# Editing a minibinder against HpaR

The target is HpaR, the homoprotocatechuate degradation operon regulator from Rhodobacterales.

Target sequence: MQDRNALAGLKPMNRTLPILLARARETLLYYWRPKLTEIGFTEQQWRVMRVVAENDRIDISSLTEATAMHMPSVTRILQVLEESGMVERKRDLRDSRRSWVRATQKAHDLMAECVEASNQIYGEIEQRFKPEKMEQLLDLLHEFSDLRPRDR

Starting binder: SKLERLEREYEVFGDARERRDEISREERREAARRVLAAFRAIRPEFAARQEARIAAADPDDEELEQDTFGDLRLIVVHAIRLEQKKAREAAQ

Predicted structure:
């Protein structure tokens, strides 16, 4: 009779993706939290702002997908970003049933302020995690994210 | 000044939000009330919108409350930045 550890057929929790991804996210937030606190953004607000600013314009459906967030959270955050002057909504001149979200000049000025902080954060990370390993990690995460079945 | 009061209350509110695991929900709520009062002295219509948003939130939903306070924080900090910029430009 095998009376080994009943969990012997499972990976240890510290070698599973759910735990490792959660820990990696908390590590990243450890480095970003001081800057996010300084500029007054939550991580979710910053994520939305970053994606909006990286596109000339973006609709809400695409923004929801790009941020990996739920639609109600994206909608709430857009309202607050609009009220703070960071984004604006425009009706599509070619299709009035569609609206676009764009970053304002105020948001672009804020992003410019954050470039140096971003460089400092990555510099601190790179002291403990070599840039070559970071690139490998990003490539692997990108590949893993593409495992989802394509909608045909 | 009204702006200096708002700046002080904003720092207290931000600290309280960051220390949510160390202080009570009621302490975080009090910090939010204080920053709102200071914000109303400068931007009463914006403060009223934030108060309505907070009042509409389910008080038993702690995550929604925390999200709502994050929204308040964003609105207030950028109002502060605007007022500081105006003050710098007026001094030039």
């Amino acid at each position: 009779m095998q009376d080994r550890n009943a969990l012997a057929g499972l990976k240890p929790m510290n070698r599973t993706l759910p735990i490792l991804l959660a820990r990696a996210r908390e590590t990243l937030l450890y480095y970003w939290r001081p800057k996010l606190t300084e500029i007054g953004f939550t991580e979710q607000q910053w994520r939305v702002m970053r994606v909006v600013a990286e596109n000339d314009r973006i609709d809400i459906s695409s923004l929801t997908e790009a941020t990996a967030m739920h639609m109600p959270s994206v909608t709430r955050i857009l309202q607050v970003l609009e009220e703070s002057g960071m984004v604006e909504r425009k009706r599509d001149l070619r299709d009035s049933r569609r609206s676009w979200v764009r970053a304002t000049q105020k948001a672009h000025d804020l992003m410019a302020e954050c470039v140096e902080a971003s460089n400092q954060i990555y510099g601190e990370i790179e002291q403990r995690f070599k840039p070559e390993k970071m690139e490998q990690l990003l490539d692997l995460l990108h590949e893993f994210s593409d495992l989802r079945p394509r909608d045909r | 000044s009204k702006l200096e009061r708002l700046e002080r209350e904003y720092e207290v509110f931000g600290d309280a939000r960051e220390r949510r695991d160390e202080i009570s929900r009621e302490e975080r709520r009090e910090a939010a009330r204080r920053v709102l009062a200071a914000f109303r002295a400068i931007r009463p219509e914006f403060a009223a919108r934030q108060e309505a948003r907070i009042a509409a939130a389910d008080p038993d939903d702690e995550e929604l409350e925390q999200d709502t306070f994050g929204d308040l924080r964003l609105i207030v900090v950028h109002a502060i930045r605007l007022e500081q910029k105006k003050a710098r430009e007026a001094a030039q």

Every structure and ranking here is a computer model's prediction, not a laboratory measurement.

## Along binder helix 4

The first variant carries G70R. In the starting design, Gly70 sits in the binder's fourth helix, where its backbone forms a hydrogen bond with the target's Gln45.

It ranks lower than the start, which stays the running best. The model cannot place this binder on the target with confidence, so there are no new contacts to read. Glycine has no side chain and lets a helix approach its partner closely, and a long arginine probably gets in the way.

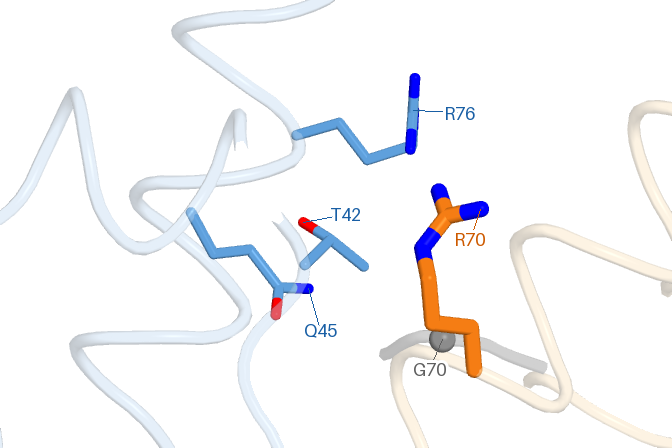
G70R, with the old binder residue in gray, the new side chain in orange, and target residues Thr42, Gln45 and Arg76 in blue. Here and below, any dashes link polar atoms that lie close in one sampled model; the text counts only contacts that most of the models share.

Next comes I75R, further along the same helix. The binder's Ile75 rests against Val80, Glu83 and Ser84 of the target.

This also ranks below the start, and no reliable binding arrangement emerges. Arginine could in principle pair with the target's Glu83, but the position seems to need a compact, nonpolar side chain more than an extra charge.

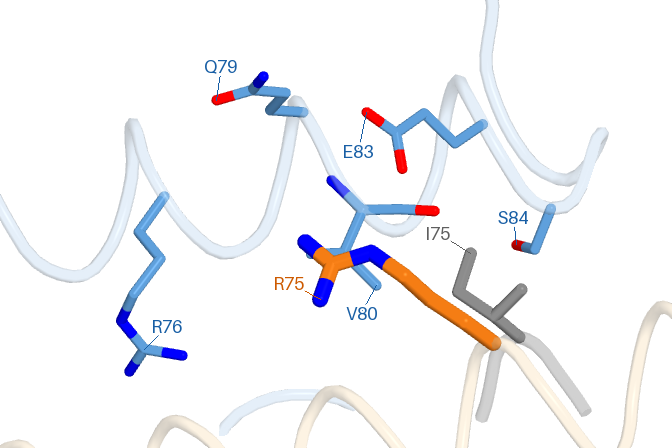
I75R, overlaid on the starting design's pose, near target residues Val80, Glu83 and Ser84.

R73E reverses a charge on helix 4, where the binder's Arg73 leans on the target's Thr37.

The ranking drops, and the binder's position becomes uncertain. Arg73 has no salt bridge with the target to lose, so its contacts do not readily explain this. One possibility is that glutamate is repelled by the target's nearby Glu38.

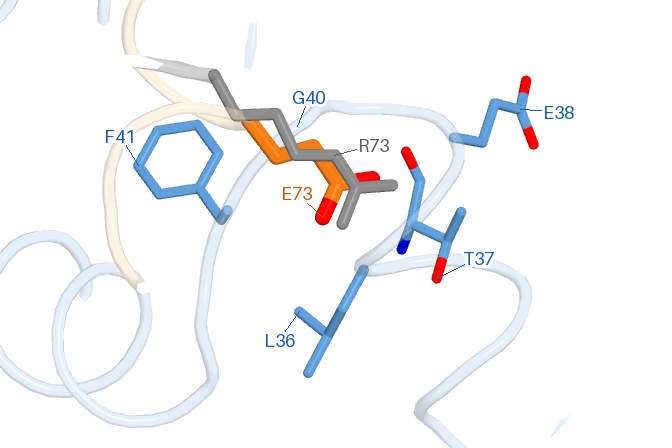
R73E, superimposed on the starting pose, with target residues Thr37, Glu38 and Gly40.

D71I replaces an acid with a branched hydrocarbon. The binder's Asp71 forms a hydrogen bond with target Gln45, makes a salt bridge with target Arg76 and lies against target Val80.

The variant ranks lower than the start and yields no trustworthy complex. Isoleucine might suit a neighboring valine, but its side chain offers neither a hydrogen bond nor a charge, and losing those is the likely cost.

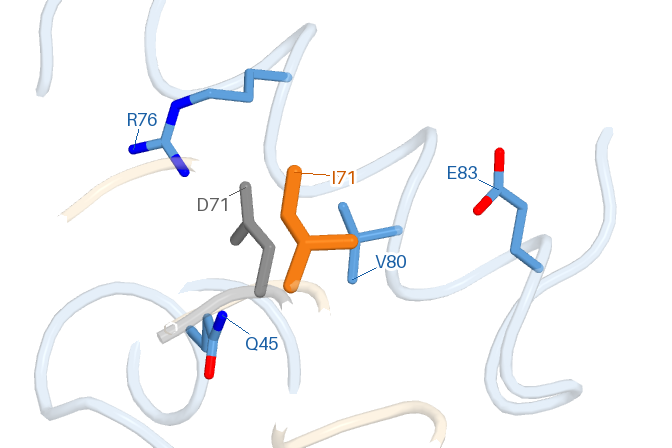
D71I, placed on the starting pose, beside target residues Gln45, Arg76 and Val80.

R81I alters the far end of the helix's contact surface, where the binder's Arg81 forms a salt bridge with the target's Glu113.

Again the starting design ranks higher, and the model is unsure where the variant sits. Isoleucine has neither the reach nor the charge of arginine, which suggests that this ion pair helps hold the helix in place.

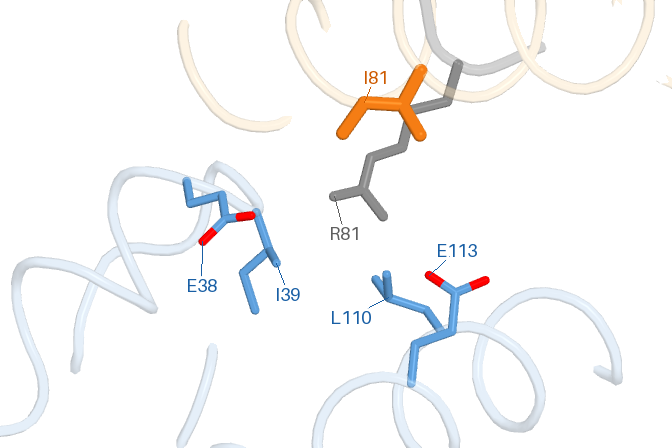
R81I with target residues Ile39, Leu110 and Glu113.

One residue along, L82D puts an acid in place of the binder's Leu82, which has no consistent contact with the target.

This variant ranks far higher and becomes the running best, so L82D is carried forward. The new Asp82 forms a salt bridge with target Lys106, and the binder's His78 gains a contact with target Phe41. The gain may come from putting negative charge near a lysine, from removing a greasy side chain that has no target partner, or from both. The salt bridge itself need not be the cause.

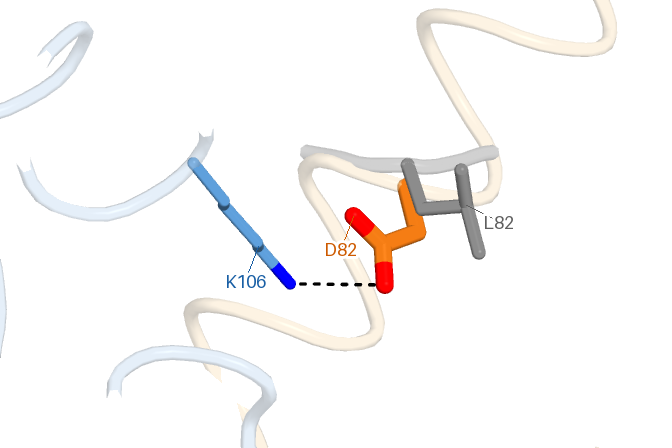
L82D and the target's Lys106.

I75L returns to the binder's Ile75, still in contact with target Val80, Glu83 and Ser84. The edit keeps the side chain's size and moves its branch one carbon away from the backbone.

It ranks higher, and I75L joins L82D in the running best. Leu75 touches target Glu83 and Ser84, and the surrounding contacts shift. Binder Val77 meets target Gly40, and binder Arg49 meets target Gln79. The hydrogen bond from binder Glu18 to target Thr37 disappears, binder Gln50 and Arg53 lose their polar links to target Glu83, and Arg53 ends up near the like-charged target Arg76.

Such a mixed exchange does not explain the gain. Leucine generally suits helices better than isoleucine, which may contribute.

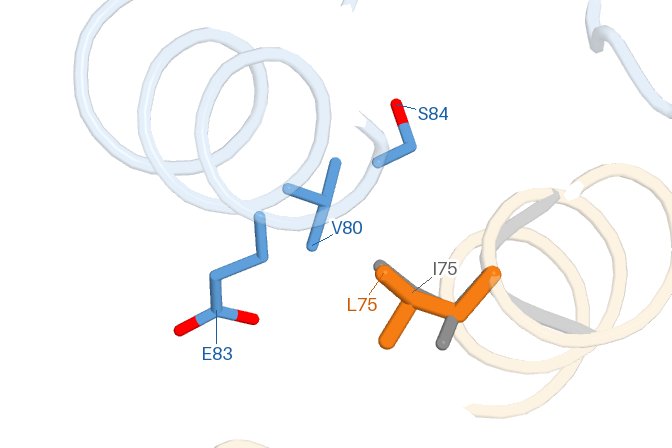
I75L among target residues Val80, Glu83 and Ser84.

R73P introduces proline into helix 4. In the running best, the binder's Arg73 lies against Gly40, in a loop of the target.

The result ranks lower, so arginine stays. Pro73 still touches that glycine, but the backbone hydrogen bond from binder Gly70 to target Gln45 is gone, as is the contact between binder Arg49 and target Gln79. Binder Arg53 returns to target Glu83, and binder Leu74 reaches target Ser84. Proline cannot donate a backbone hydrogen bond, so it may distort the helix enough to outweigh these additions.

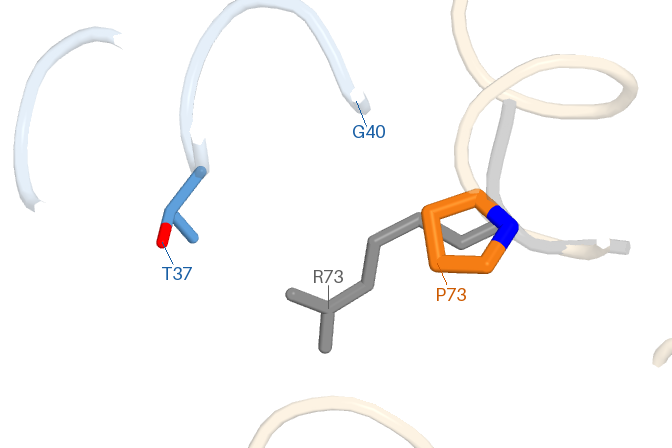
R73P next to target residues Thr37 and Gly40.

## The flanks of the interface

Three binder edits arrive together: G14K in helix 1, F46T in helix 3 and T68L in helix 4. Phe46 rests on the target's Glu83, while Gly14 and Thr68 have no regular target partners.

The trio ranks higher, and all three edits enter the running best. The new side chains only graze the target: Lys14 at its Thr37, Thr46 at its Glu83 and Leu68 at its Arg76. Binder Arg53 leaves the vicinity of target Arg76 and forms a salt bridge with target Glu83. Binder Arg49 loses touch with target Gln79, as does binder Leu74 with target Val80. Better charge pairing is a plausible reason for the gain, but no single edit can take the credit.

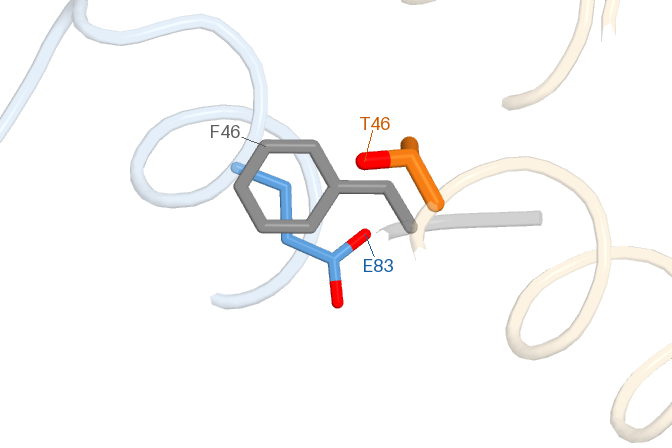
F46T beside the target's Glu83.

V77N swaps a nonpolar side chain on helix 4 for a small amide. The binder's Val77 sits against target Ile39 and Gly40.

The ranking is essentially unchanged, and valine is kept. Asn77 preserves both contacts and adds a hydrogen bond to the backbone of target Glu38. Elsewhere, binder Glu18 touches target Thr37, and binder Leu74 parts from target Leu81. The new hydrogen bond may only repay the cost of pulling water off the amide.

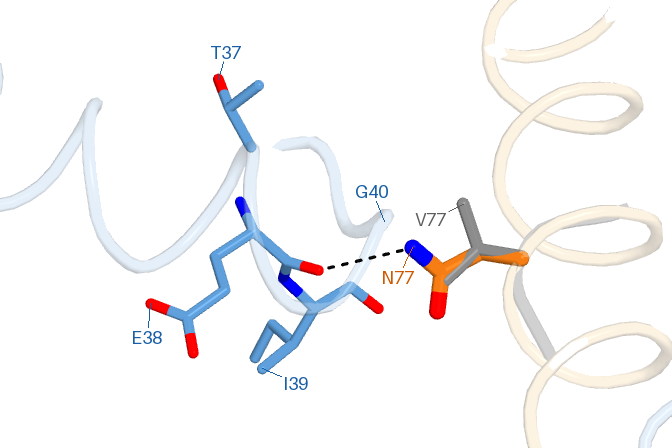
V77N with target residues Glu38, Ile39 and Gly40.

R49K trades one positive residue for another on helix 3, where the binder's Arg49 now lies along target Glu83 and forms a salt bridge with it.

This one ranks about level with the running best and is not adopted. Lys49 only brushes the glutamate. The original salt bridge appears dispensable, perhaps because the binder's Arg53 pairs with the same target residue.

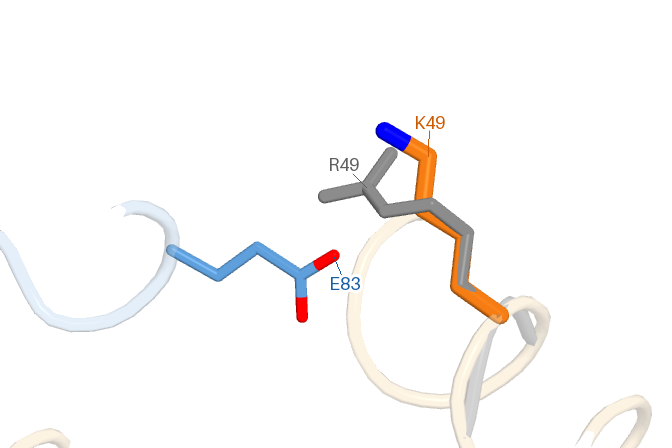
R49K and the target's Glu83.

## The contact face of helix 4

H78Q edits a well-connected residue. The binder's His78 forms a hydrogen bond with the backbone of target Ile39 and nestles against target Phe41, Met86 and Leu110.

The two designs rank about the same, so histidine remains. Gln78 keeps the hydrogen bond and touches target Ser84 and Met86, while binder Leu74 gains target Gly40 and loses target Leu81. Glutamine seems to fill the space adequately without a ring.

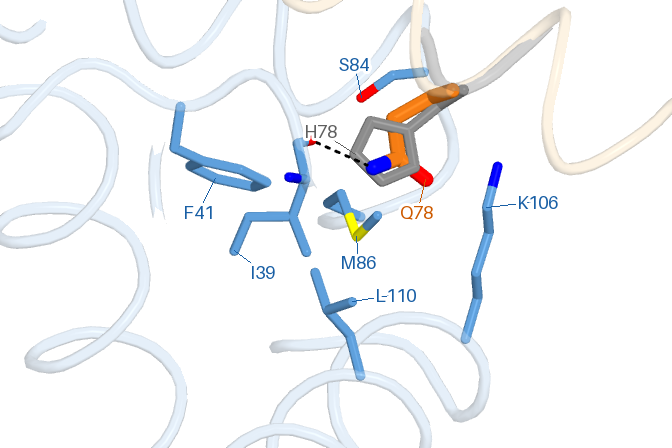
H78Q surrounded by target residues Ile39, Phe41, Ser84, Met86 and Leu110.

D71V places a small nonpolar residue at the binder's Asp71, which still engages target Gln45, Arg76 and Val80.

It ranks far lower than the running best, and the model finds no convincing way to dock it. Valine, like isoleucine before it, removes both the hydrogen bond and the salt bridge. Together the two variants suggest that those polar interactions matter, although both replacements also branch close to the backbone and may simply fit poorly.

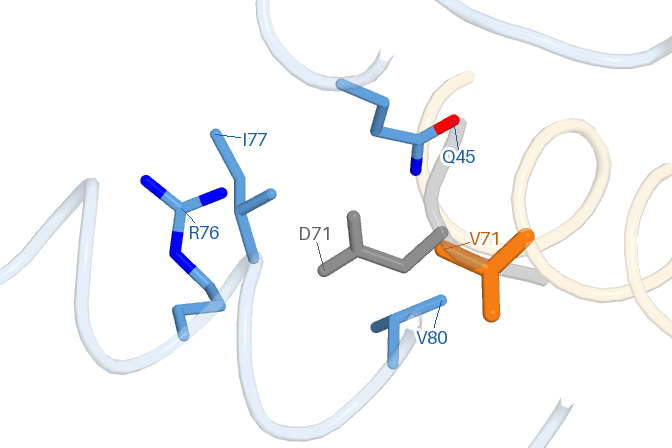
D71V near target residues Gln45, Arg76 and Val80.

H78M gives the binder a flexible, nonpolar side chain where His78 bonds to the backbone of target Ile39 and touches target Phe41, Met86 and Leu110.

The ranking hardly moves, and the running best stands. Met78 contacts target Ser84 and Met86 without the hydrogen bond. Binder Leu74 exchanges target Leu81 for Val80, and binder Leu75 picks up target Ser84. Histidine, glutamine and methionine all reach the target's Met86, so filling this space probably matters more than bonding to the backbone.

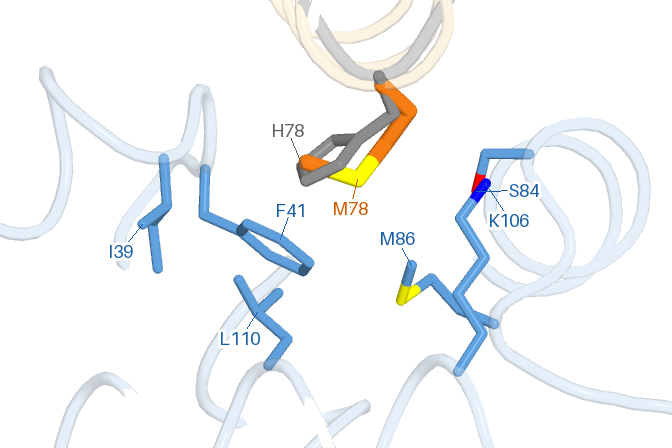
H78M with target residues Ile39, Phe41, Ser84 and Met86.

Another variant combines R28Y and F39Y in binder helix 2 with D82E in helix 4. The binder's Arg28 and Phe39 make no lasting contact with the target, while its Asp82 pairs with target Lys106.

The combination ranks roughly even with the running best, and none of it is carried forward. Neither tyrosine engages the target consistently, and neither does Glu82. Binder Thr46 settles against target Glu83, and binder Leu74 loses target Leu81. The missing salt bridge seems to cost little, though the edits could be offsetting one another.

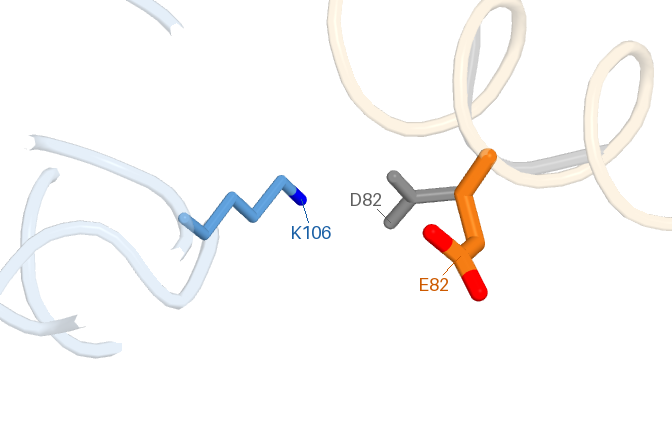
D82E, as part of the three-edit variant, with the target's Lys106.

D82E then appears alone, adding one carbon to the binder acid that pairs with target Lys106.

Once more there is no real change in rank, and aspartate stays. Glu82 makes only a glancing contact with the lysine, and binder Val77 loses touch with target Ile39. A well-formed salt bridge therefore looks unnecessary here. The earlier gain from L82D more likely reflects having an acidic, water-friendly residue in place of leucine.

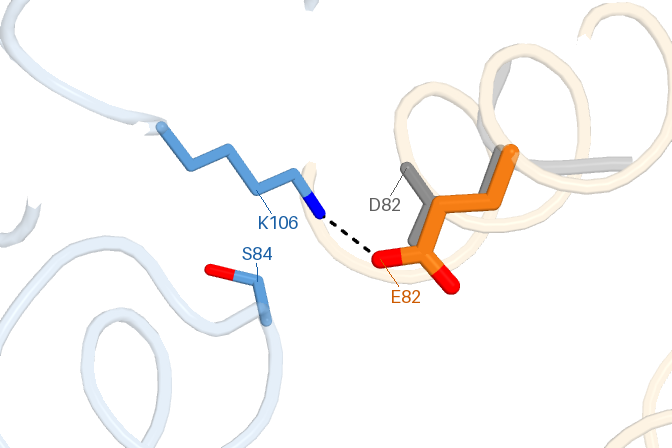
D82E on its own, with target residues Ser84 and Lys106.

D67M, L74F and D82P change three points along helix 4 at once. Binder Asp67 lies against target Arg76 and forms a salt bridge with it, binder Leu74 touches target Phe41, Gln45 and Leu81, and binder Asp82 pairs with target Lys106.

This variant ranks far lower and is set aside. Phe74 keeps the leucine's partners and adds target Val80, Ser84 and Met86. However, Met67 touches target Arg76 without a salt bridge, and Pro82 has no stable target contact. The binder's Arg73, Leu75 and His78 also lose their contacts with target Gly40, Glu83 and Phe41, respectively. Lost charges, crowding by the ring or a proline in the helix could each be responsible, and this variant cannot separate them.

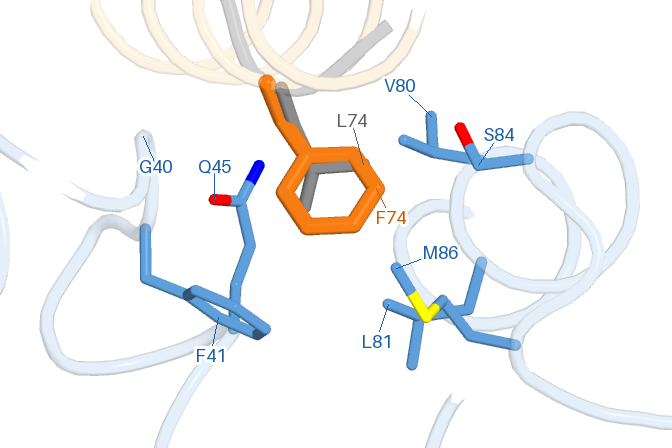
L74F amid target residues Phe41, Gln45, Val80, Leu81, Ser84 and Met86.

## The whole interface

The best design overall carries G14K, F46T, T68L, I75L and L82D. It ranks far higher than the start, and its interface is predicted with confidence.

Final binder: SKLERLEREYEVFKDARERRDEISREERREAARRVLAAFRAIRPETAARQEARIAAADPDDEELEQDLFGDLRLLVVHAIRDEQKKAREAAQ

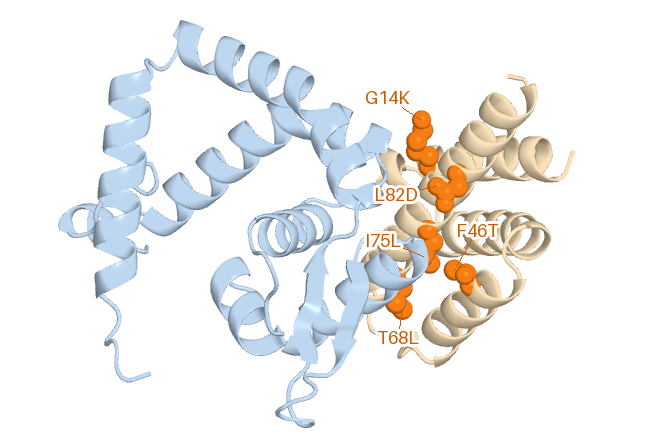
The final complex, with the target in pale blue, the binder in pale orange and the side chains that differ from the start as orange spheres.

Against HpaR, the predictions favor an interface carried by binder helix 4, with a largely nonpolar middle and charged ends. At one end, they favor tiny Gly70 beside target Gln45, and acidic Asp71 linking target Gln45 and Arg76. Binder Asp67 pairs with that arginine too, though it is never edited alone. At the other end, they favor positive Arg81 opposite target Glu113, and either acid at binder position 82, near target Lys106.

In the middle, binder position 75 does best with leucine, and Arg73 is preferred against the target's loop at Gly40 and Phe41. Binder Leu74 sits on target Phe41 and Leu81, but its own preference is not isolated. There is more freedom at binder position 77 (valine or asparagine), at 78 (histidine, glutamine or methionine) and at 49 (arginine or lysine), which faces target Glu83 alongside binder Arg53.

The predictions disfavor arginine at binder positions 70 and 75, branched nonpolar residues in place of the charges at 71 and 81, and glutamate or proline at 73. They favor keeping the helix regular and its charges matched to the target, and an extra contact does not by itself bring a higher rank.